Nanobody variants against rhodocetin subunit gamma

The target is the snaclec rhodocetin subunit gamma from Calloselasma rhodostoma: FNCLPGWSAYDQHCYQAFNEPKTWDEAERFCTEQAKRGHLVSIGSDGEADFVAQLVTNNIKRPELYVWIGLRDRRKEQQCSSEWSMSASIIYVNWNTGESQMCQGLARWTGFRKWDYSDCQAKNPFVCKFPSEC

The starting nanobody, numbered sequentially rather than by an antibody scheme: EVQLVESGGGLVQPGGSLTLSCAASGSISNILLTAWYRQAPGKKRELVAEIAEYIPPTYMDSVKGRFTISRDNAKNSVYLQMNSLRAEDTAVYYCAAVFRRDGRGAFEHWGQGTLVTVSS

A model of the two together, with the target as the first chain:
């Protein structure tokens, strides 16, 4: 599995951490612009959580309390599929409603392994994810 | 309400050592993470070291091997042992702690700072 230069591979997906702080909506848009089916990172297993935490620890050099995550991994209908069950995650990004103030990020005090709530308008570093080519 | 009080700053020669202390008044069960920051005049505040219950301590690259952060839960205190001090370590050092917000989320509280001067 090959990723673009600067992107790290895990389980048929490509990931990159970005230091420039953005609001949740800005970060999600940025991720969709970086690659086909790019989004803020979705995390569906302990192994993926460990990988993302290490990626953040190695690449984010900022003091913010949170690193933005997305709660969904969207894929085109193709042979390659990796489905994170994003139903609960979709609720968190519930399309800029009142609930949008309750966005989720990786919490610094957990070593970026566990999620916590943050104001969606806060500017935080973030991680993008997209499926690798089959 | 929680207060953070730093102590231990002062004037020291290059190569010398200092121990900074950060004492918290209030419940330890509410503190998620404690960190030391520093800010030199005209410069950006930078994270020096941090410690939390579930992760090993971390350090900025320029202080690794010279500084050690530690926690004493019995005294509600966090310490920064600074060895092999250099002129570039001169700054106001701030203790900051991250607290749980009423069941979810968190916020950060800052001490008033303690000055460390490394000079011949």
């Amino acid at each position: 599995f090959n990723c673009l230069p600067g992107w790290s591979a895990y389980d048929q997906h490509c990931y990159q951490a970005f230091n420039e702080p953005k609001t949740w909506d800005e970060a999600e848009r940025f991720c969709t612009e970086q690659a086909k089916r790019g989004h803020l990172v979705s995390i569906g297993s302990d192994g993926e959580a460990d990988f993302v935490a290490q990626l953040v620890t190695n690449n984010i050099k900022r003091p913010e309390l949170y690193v933005w995550i997305g709660l969904r991994d969207r894929r085109k209908e193709q042979q390659c599929s990796s489905e994170w069950s994003m139903s609960a995650s979709i609720i968190y990004v519930n399309w800029n409603t009142g609930e949008s103030q309750m966005c989720q990020g990786l919490a610094r005090w957990t070593g970026f392994r566990k999620w916590d709530y943050s104001d969606c308008q806060a500017k935080n570093p973030f991680v993008c994810k997209f499926p690798s080519e089959c | 309400e929680v207060q953070l009080v730093e102590s231990g700053g002062g004037l020291v020669q290059p190569g010398g050592s200092l121990t900074l202390s950060c004492a918290a008044s209030g419940s330890i069960s509410n503190i998620l993470l404690t960190a030391w920051y520093r800010q030199a005049p005209g410069k950006k505040r930078e994270l020096v070291a941090e410690i939390a219950e579930y992760i090993p301590p971390t350090y900025m690259d320029s202080v690794k091997g010279r500084f050690t952060i530690s926690r004493d839960n019995a005294k509600n205190s966090v310490y920064l042992q600074m060895n092999s001090l250099r002129a570039e370590d001169t700054a106001v050092y701030y203790c900051a702690a991250v607290f749980r917000r009423d069941g979810r989320g968190a916020f950060e509280h800052w001490g008033q700072g303690t000055l460390v001067t490394v000079s011949s």

All structures and outcomes here are computed predictions, and none has been confirmed by experiment.

1. In the binder's CDR3, arginine 100 goes to tyrosine and glycine 103 to asparagine. Arg100 forms a salt bridge with target Asp116, while Gly103 has no consistent partner. This form is predicted to perform slightly better than the starting nanobody and becomes the template. Tyr100 hydrogen-bonds to target Asp116 and lies against it and Trp109, while Asn103 only grazes target Met102. Binder Glu108 also gains a salt bridge to target Arg108. The added contacts may explain the gain, but neither replacement can be credited alone.

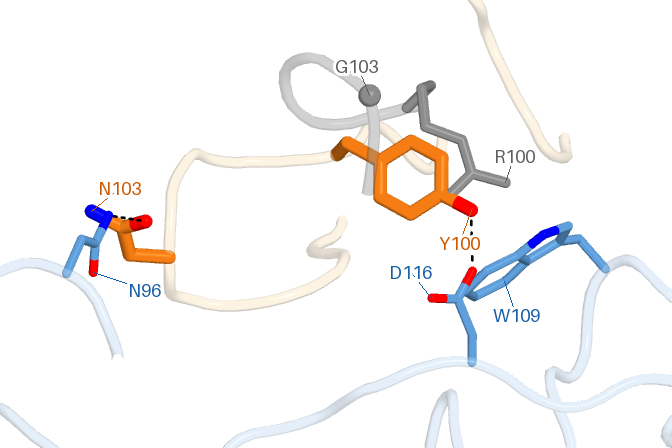
Arginine 100 to tyrosine and glycine 103 to asparagine, with old side chains in gray, new ones in orange, and target Asn96, Trp109 and Asp116 in blue. Each close-up shows one of several predicted models, with close polar atoms joined by dashes; the text follows the consensus of the predictions, so the two can differ.

2. Leucine 33 goes to methionine in CDR1, and tyrosine 100 returns to arginine. Leu33 rests on target Arg108 and Trp109, and Tyr100 on Trp109 and Asp116. The variant's predicted affinity is slightly lower, so the template stays. Met33 keeps the same partners, and Arg100 regains its salt bridge. Binder Arg104 pairs with target Glu99, but binder Tyr37 and Glu108 lose their polar bonds to target Arg108, which may outweigh that gain.

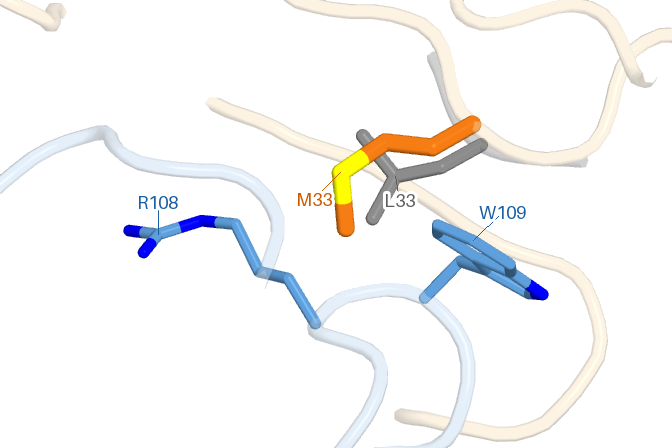
Leucine 33 to methionine, beside target Arg108 and Trp109.

3. Glutamate 108 goes to glutamine in the binder's CDR3. The glutamate touches target Leu65 and pairs with target Arg108. With this replacement, the template is expected to remain by far the better binder. The variant has no reliably modelled placement. Glutamine is similar in size but uncharged, so the likely cause is a salt bridge lost with nothing to make up for it.

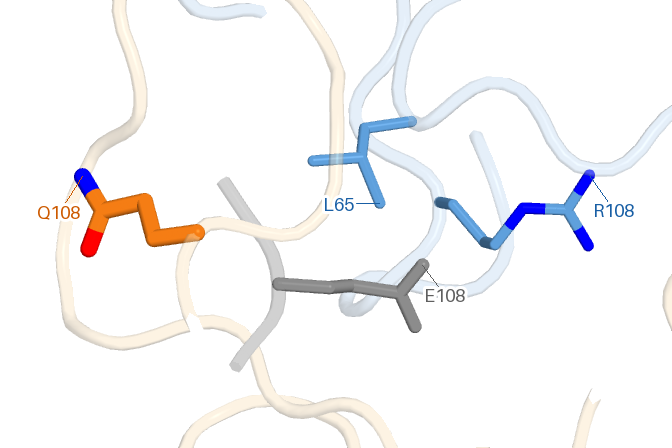
Glutamate 108 to glutamine, with target Leu65 and Arg108.

4. Glycine 105 goes to alanine in CDR3, where it only brushes target Tyr66, Met102 and Tyr117. The alanine form is predicted to perform about on a par with the template and is not carried forward. Ala105 meets target Tyr66 and Ser118, while binder Ile55 loses contact with target Thr110. A methyl group appears to fit here without a net benefit.

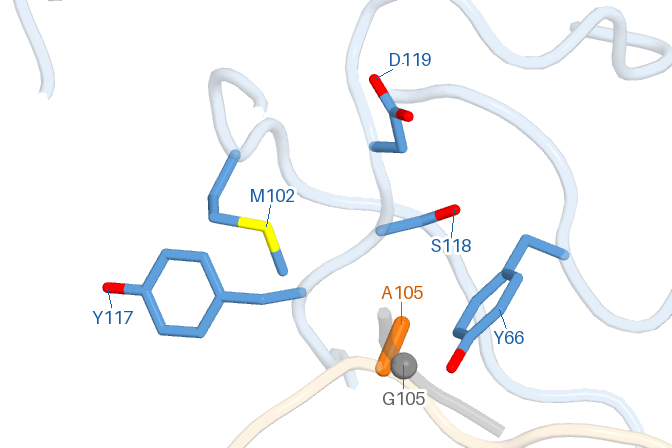
Glycine 105 to alanine, among target Tyr66, Met102, Tyr117, Ser118 and Asp119.

5. Leucine 33 goes to glutamine and alanine 106 to phenylalanine. Leu33 sits against target Arg108 and Trp109. Ala106, in CDR3, also touches Trp109 and makes a backbone hydrogen bond to target Tyr66. Computed affinity is far lower than that of the template, which is retained. No dependable binding arrangement emerges. A polar amide may suit the tryptophan surface poorly, or the phenyl ring may crowd the backbone bond, and this variant cannot separate the two.

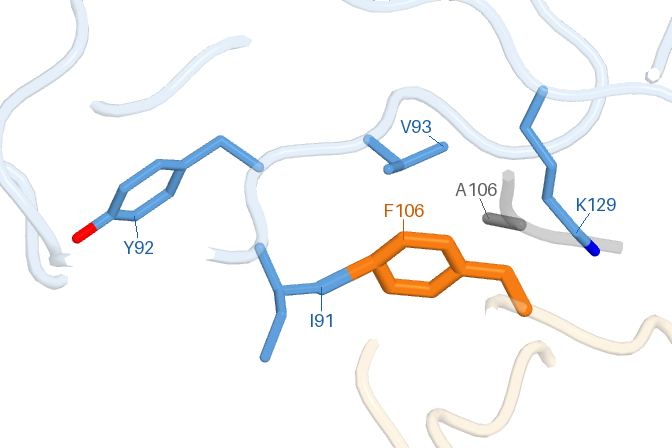
Alanine 106 to phenylalanine, with the old binder laid onto the new pose, near target Ile91, Tyr92, Val93 and Lys129.

6. Binder glutamate 108, which contacts target Leu65 and forms the salt bridge to target Arg108, goes to tyrosine. The variant is predicted to outperform the template by a wide margin and takes its place. Tyr108 lies against target Pro63 and Leu65 and hydrogen-bonds to the Pro63 backbone. Binder Tyr37 trades its hydrogen bond with target Arg108 for contact with Pro63, and binder Val98 loses touch with target Trp109. A ring covering this nonpolar patch, held by a hydrogen bond, seems to more than repay the lost charge pair.

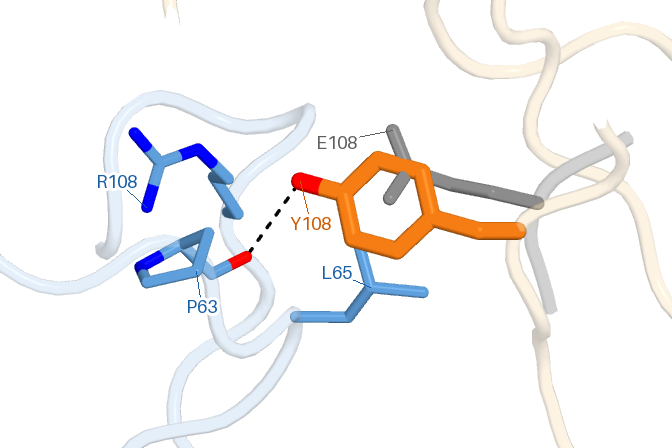
Glutamate 108 to tyrosine, with target Pro63, Leu65 and Arg108.

7. Binder tyrosine 108 goes to aspartate. The tyrosine covers target Pro63 and Leu65 and bonds to the Pro63 backbone. The aspartate form performs far worse in the prediction, and the template keeps Tyr108. The variant's position on the target is uncertain. Aspartate lacks the ring and is probably too short to reproduce glutamate's salt bridge.

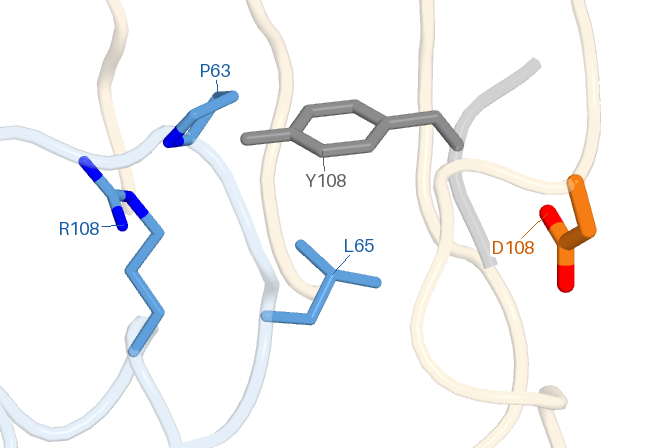
Tyrosine 108 to aspartate, with target Pro63, Leu65 and Arg108.

8. Leucine 33, in contact with target Arg108 and Trp109, goes to valine. Modelled affinity falls far below the template's, so leucine stays. Val33 still reaches Trp109 but not Arg108. Binder Ala52 loses contact with target Trp109, and binder Tyr100 no longer packs against target Asp116, although binder Ile55 and Asn103 find new partners. The shorter, beta-branched side chain probably underfills the site and shifts the surrounding interface.

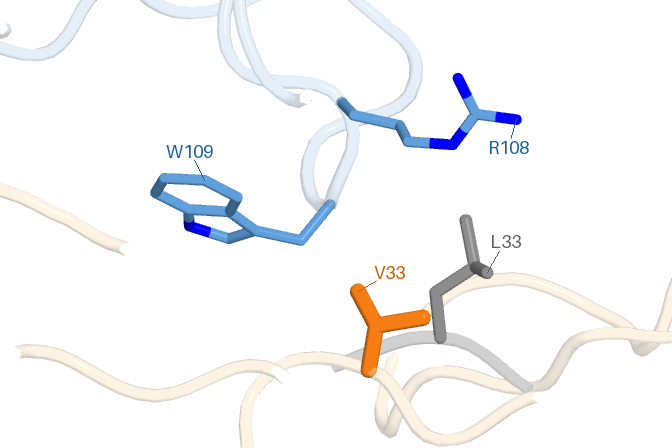
Leucine 33 to valine, beside target Arg108 and Trp109.

9. In CDR3, valine 98 goes to tyrosine and tyrosine 108 to histidine. Both original residues touch target Leu65, and Tyr108 also engages target Pro63. If both replacements go ahead, the template is expected to be much the better binder, and it is kept. The variant cannot be placed with confidence. Tyrosine may be too bulky at 98, and histidine may fall short of the Pro63 backbone, but their separate effects are unknown.

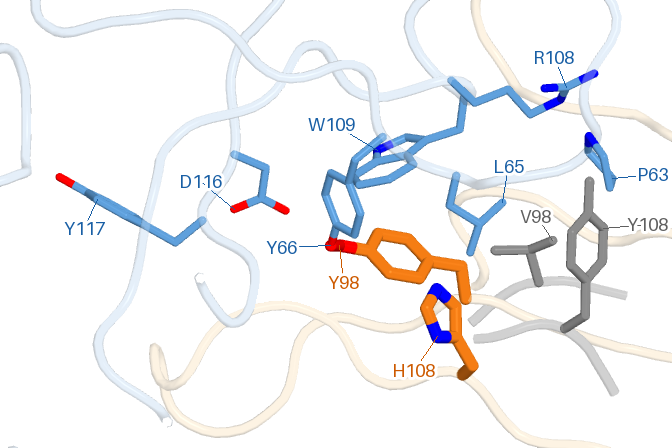
Valine 98 to tyrosine and tyrosine 108 to histidine, with target residues including Pro63, Leu65, Arg108 and Trp109.

10. Glycine 105, which in this template skims target Tyr66 and Tyr117, goes to methionine. This form is predicted to perform worse than the template and is set aside. Met105 reaches target Glu99, Met102, Tyr117, Ser118 and Asp119. These extra contacts do not explain the decline, though fitting a long nonpolar chain among partly polar neighbors may carry a cost.

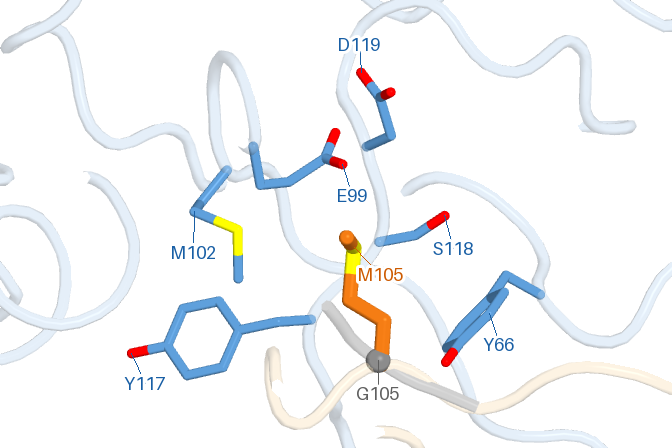
Glycine 105 to methionine, with the old binder laid onto the new pose, among target Tyr66, Glu99, Met102, Tyr117, Ser118 and Asp119.

11. Tyrosine 100 goes to histidine. The tyrosine rests against target Trp109 and Asp116 and hydrogen-bonds to the latter. Predicted affinity is slightly higher, and this variant becomes the template. His100 keeps the hydrogen bond without the packing. This suggests that the bond is the more useful interaction and that a smaller ring supplies it a little more comfortably.

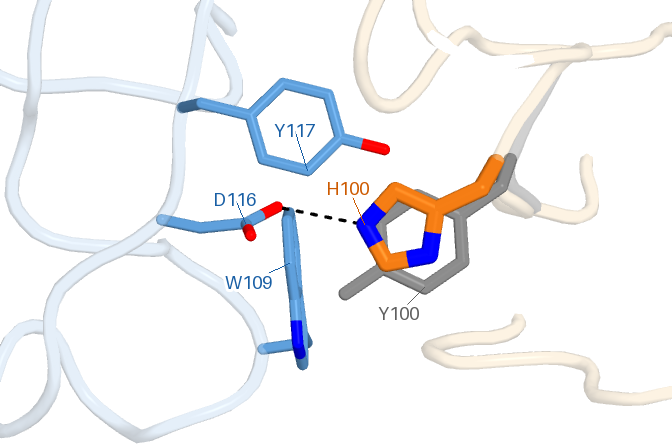
Tyrosine 100 to histidine, with target Trp109, Asp116 and Tyr117.

12. Glutamate 50 goes to aspartate in CDR2, and glycine 105 to tyrosine. Glu50 forms a salt bridge with target Arg108, while Gly105 lightly touches target Tyr66, Met102 and Tyr117. The template is predicted to remain the far better binder and stays in use. Asp50 preserves the salt bridge, and Tyr105 meets target Met102, Ser118 and Asp119. Bulk at 105 is a plausible cause, given the methionine variant, but the shorter acid may contribute too.

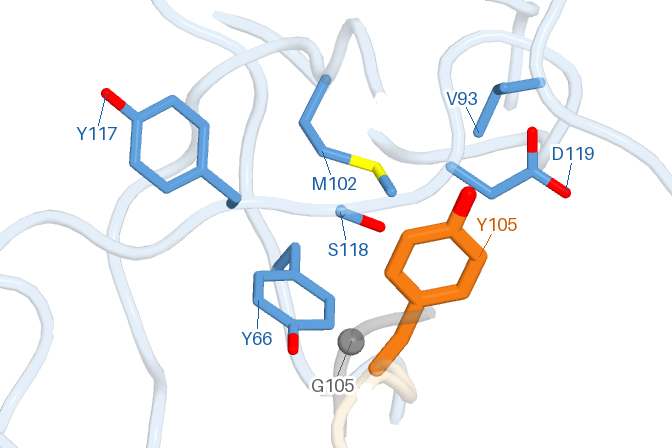
Glycine 105 to tyrosine, among target Tyr66, Val93, Met102, Tyr117, Ser118 and Asp119.

13. Leucine 32, a CDR1 residue lying against target Trp109, goes to tyrosine. The tyrosine form is computed to perform about as well as the template, which keeps leucine. Tyr32 contacts the same tryptophan, and binder His100 gains contact with target Tyr117. The position seems to have room for a ring without needing one.

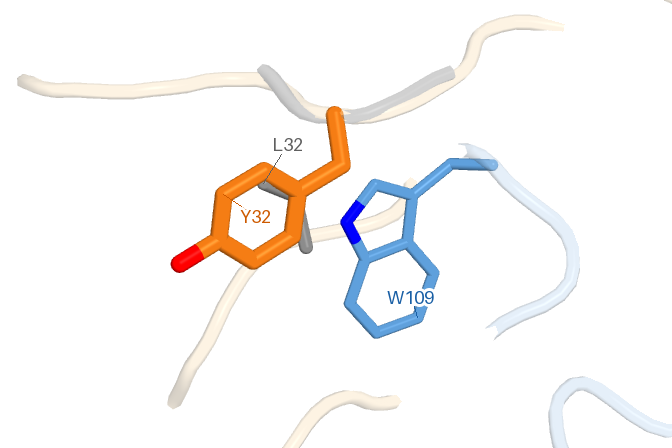
Leucine 32 to tyrosine, beside target Trp109.

14. Leucine 32 goes to phenylalanine and valine 98 to tyrosine. Both original residues touch target Trp109, and Val98 also meets target Leu65. Expected affinity is far lower than the template's, and neither replacement is kept. Modelling yields no trustworthy placement. Since position 32 tolerates tyrosine and both variants with Tyr98 fare badly, crowding at 98 is the likelier cause, although that replacement is not tested alone.

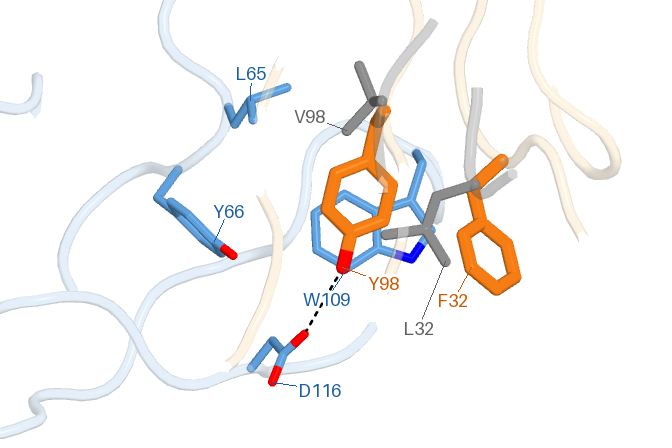
Valine 98 to tyrosine and leucine 32 to phenylalanine, with target Leu65, Tyr66, Trp109 and Asp116.

15. Histidine 100, hydrogen-bonded to target Asp116, goes to methionine. With this replacement, the template is predicted to be the better binder, so histidine stays. Met100 leans on target Trp109 but makes no bond to Asp116. New hydrogen bonds from binder Asn103 to target Tyr92 and Asn94 apparently do not make up for depriving the aspartate of its polar partner.

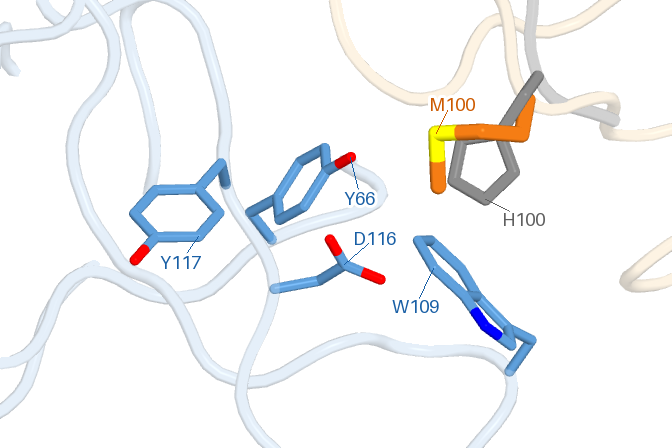
Histidine 100 to methionine, with target Tyr66, Trp109, Asp116 and Tyr117.

16. Glycine 105, in marginal contact with target Tyr66, Met102 and Tyr117, goes to leucine. The leucine form is predicted to perform far worse than the template and is dropped. Leu105 presses against target Tyr117 and Ser118, and binder Asn103 and Arg104 also pick up contacts with Tyr117. The branched side chain may push CDR3 into a less favorable arrangement.

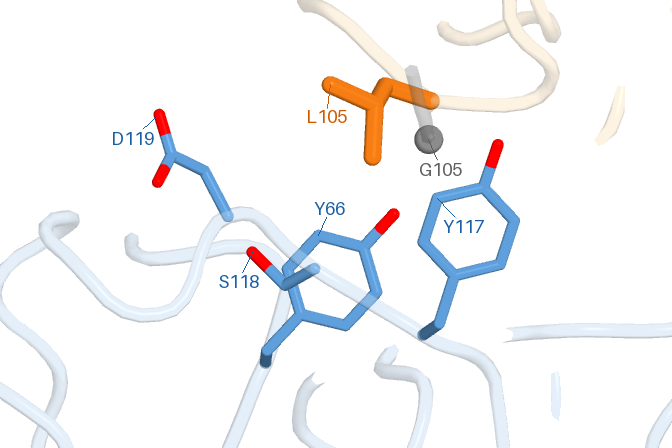
Glycine 105 to leucine, among target Tyr66, Tyr117, Ser118 and Asp119.

The best design overall is variant 11, which differs from the start by arginine 100 to histidine, glycine 103 to asparagine and glutamate 108 to tyrosine. It is predicted to bind far better than the starting nanobody, with a confidently modelled interface.

Its sequence is: EVQLVESGGGLVQPGGSLTLSCAASGSISNILLTAWYRQAPGKKRELVAEIAEYIPPTYMDSVKGRFTISRDNAKNSVYLQMNSLRAEDTAVYYCAAVFHRDNRGAFYHWGQGTLVTVSS

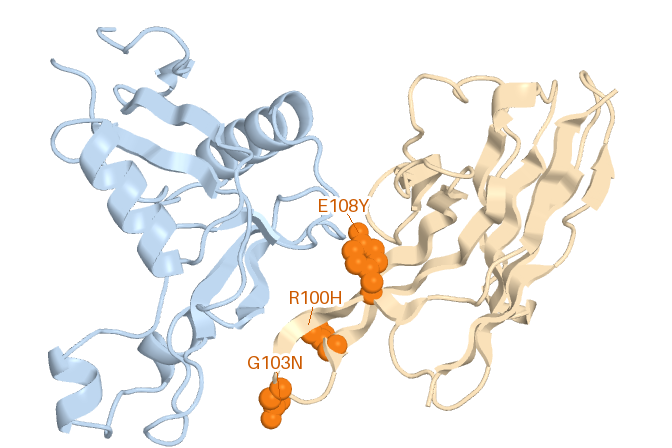
The whole final complex, with the target in pale blue, the binder in pale orange and the side chains that differ from the start as orange spheres.

The predictions favor a binder that surrounds target Arg108 and Trp109 while covering the loop at Pro63 and Leu65. The largest gain comes from tyrosine at binder position 108, which offers that loop both a ring and a hydrogen bond. Binder position 100 favors a hydrogen-bonding partner for target Asp116, with histidine slightly ahead of tyrosine. Position 33 favors a nonpolar side chain, such as leucine, long enough to reach both target Arg108 and Trp109.

In the best model, binder Leu32, Ala52, Val98 and Ala106 also enclose target Trp109. Binder Glu50 pairs with target Arg108, and Ala106 makes a backbone hydrogen bond to target Tyr66. Binder Asn103 is carried along with no separate evidence of benefit.

Within the binder, the predictions disfavor glutamine or aspartate at 108, valine at 33 and methionine at 100. Aromatic rings at 98 and 106 are also suspect, though only from paired replacements. Position 105 does best as glycine or alanine, since the larger side chains tried there add contacts yet give variants with lower predicted affinity.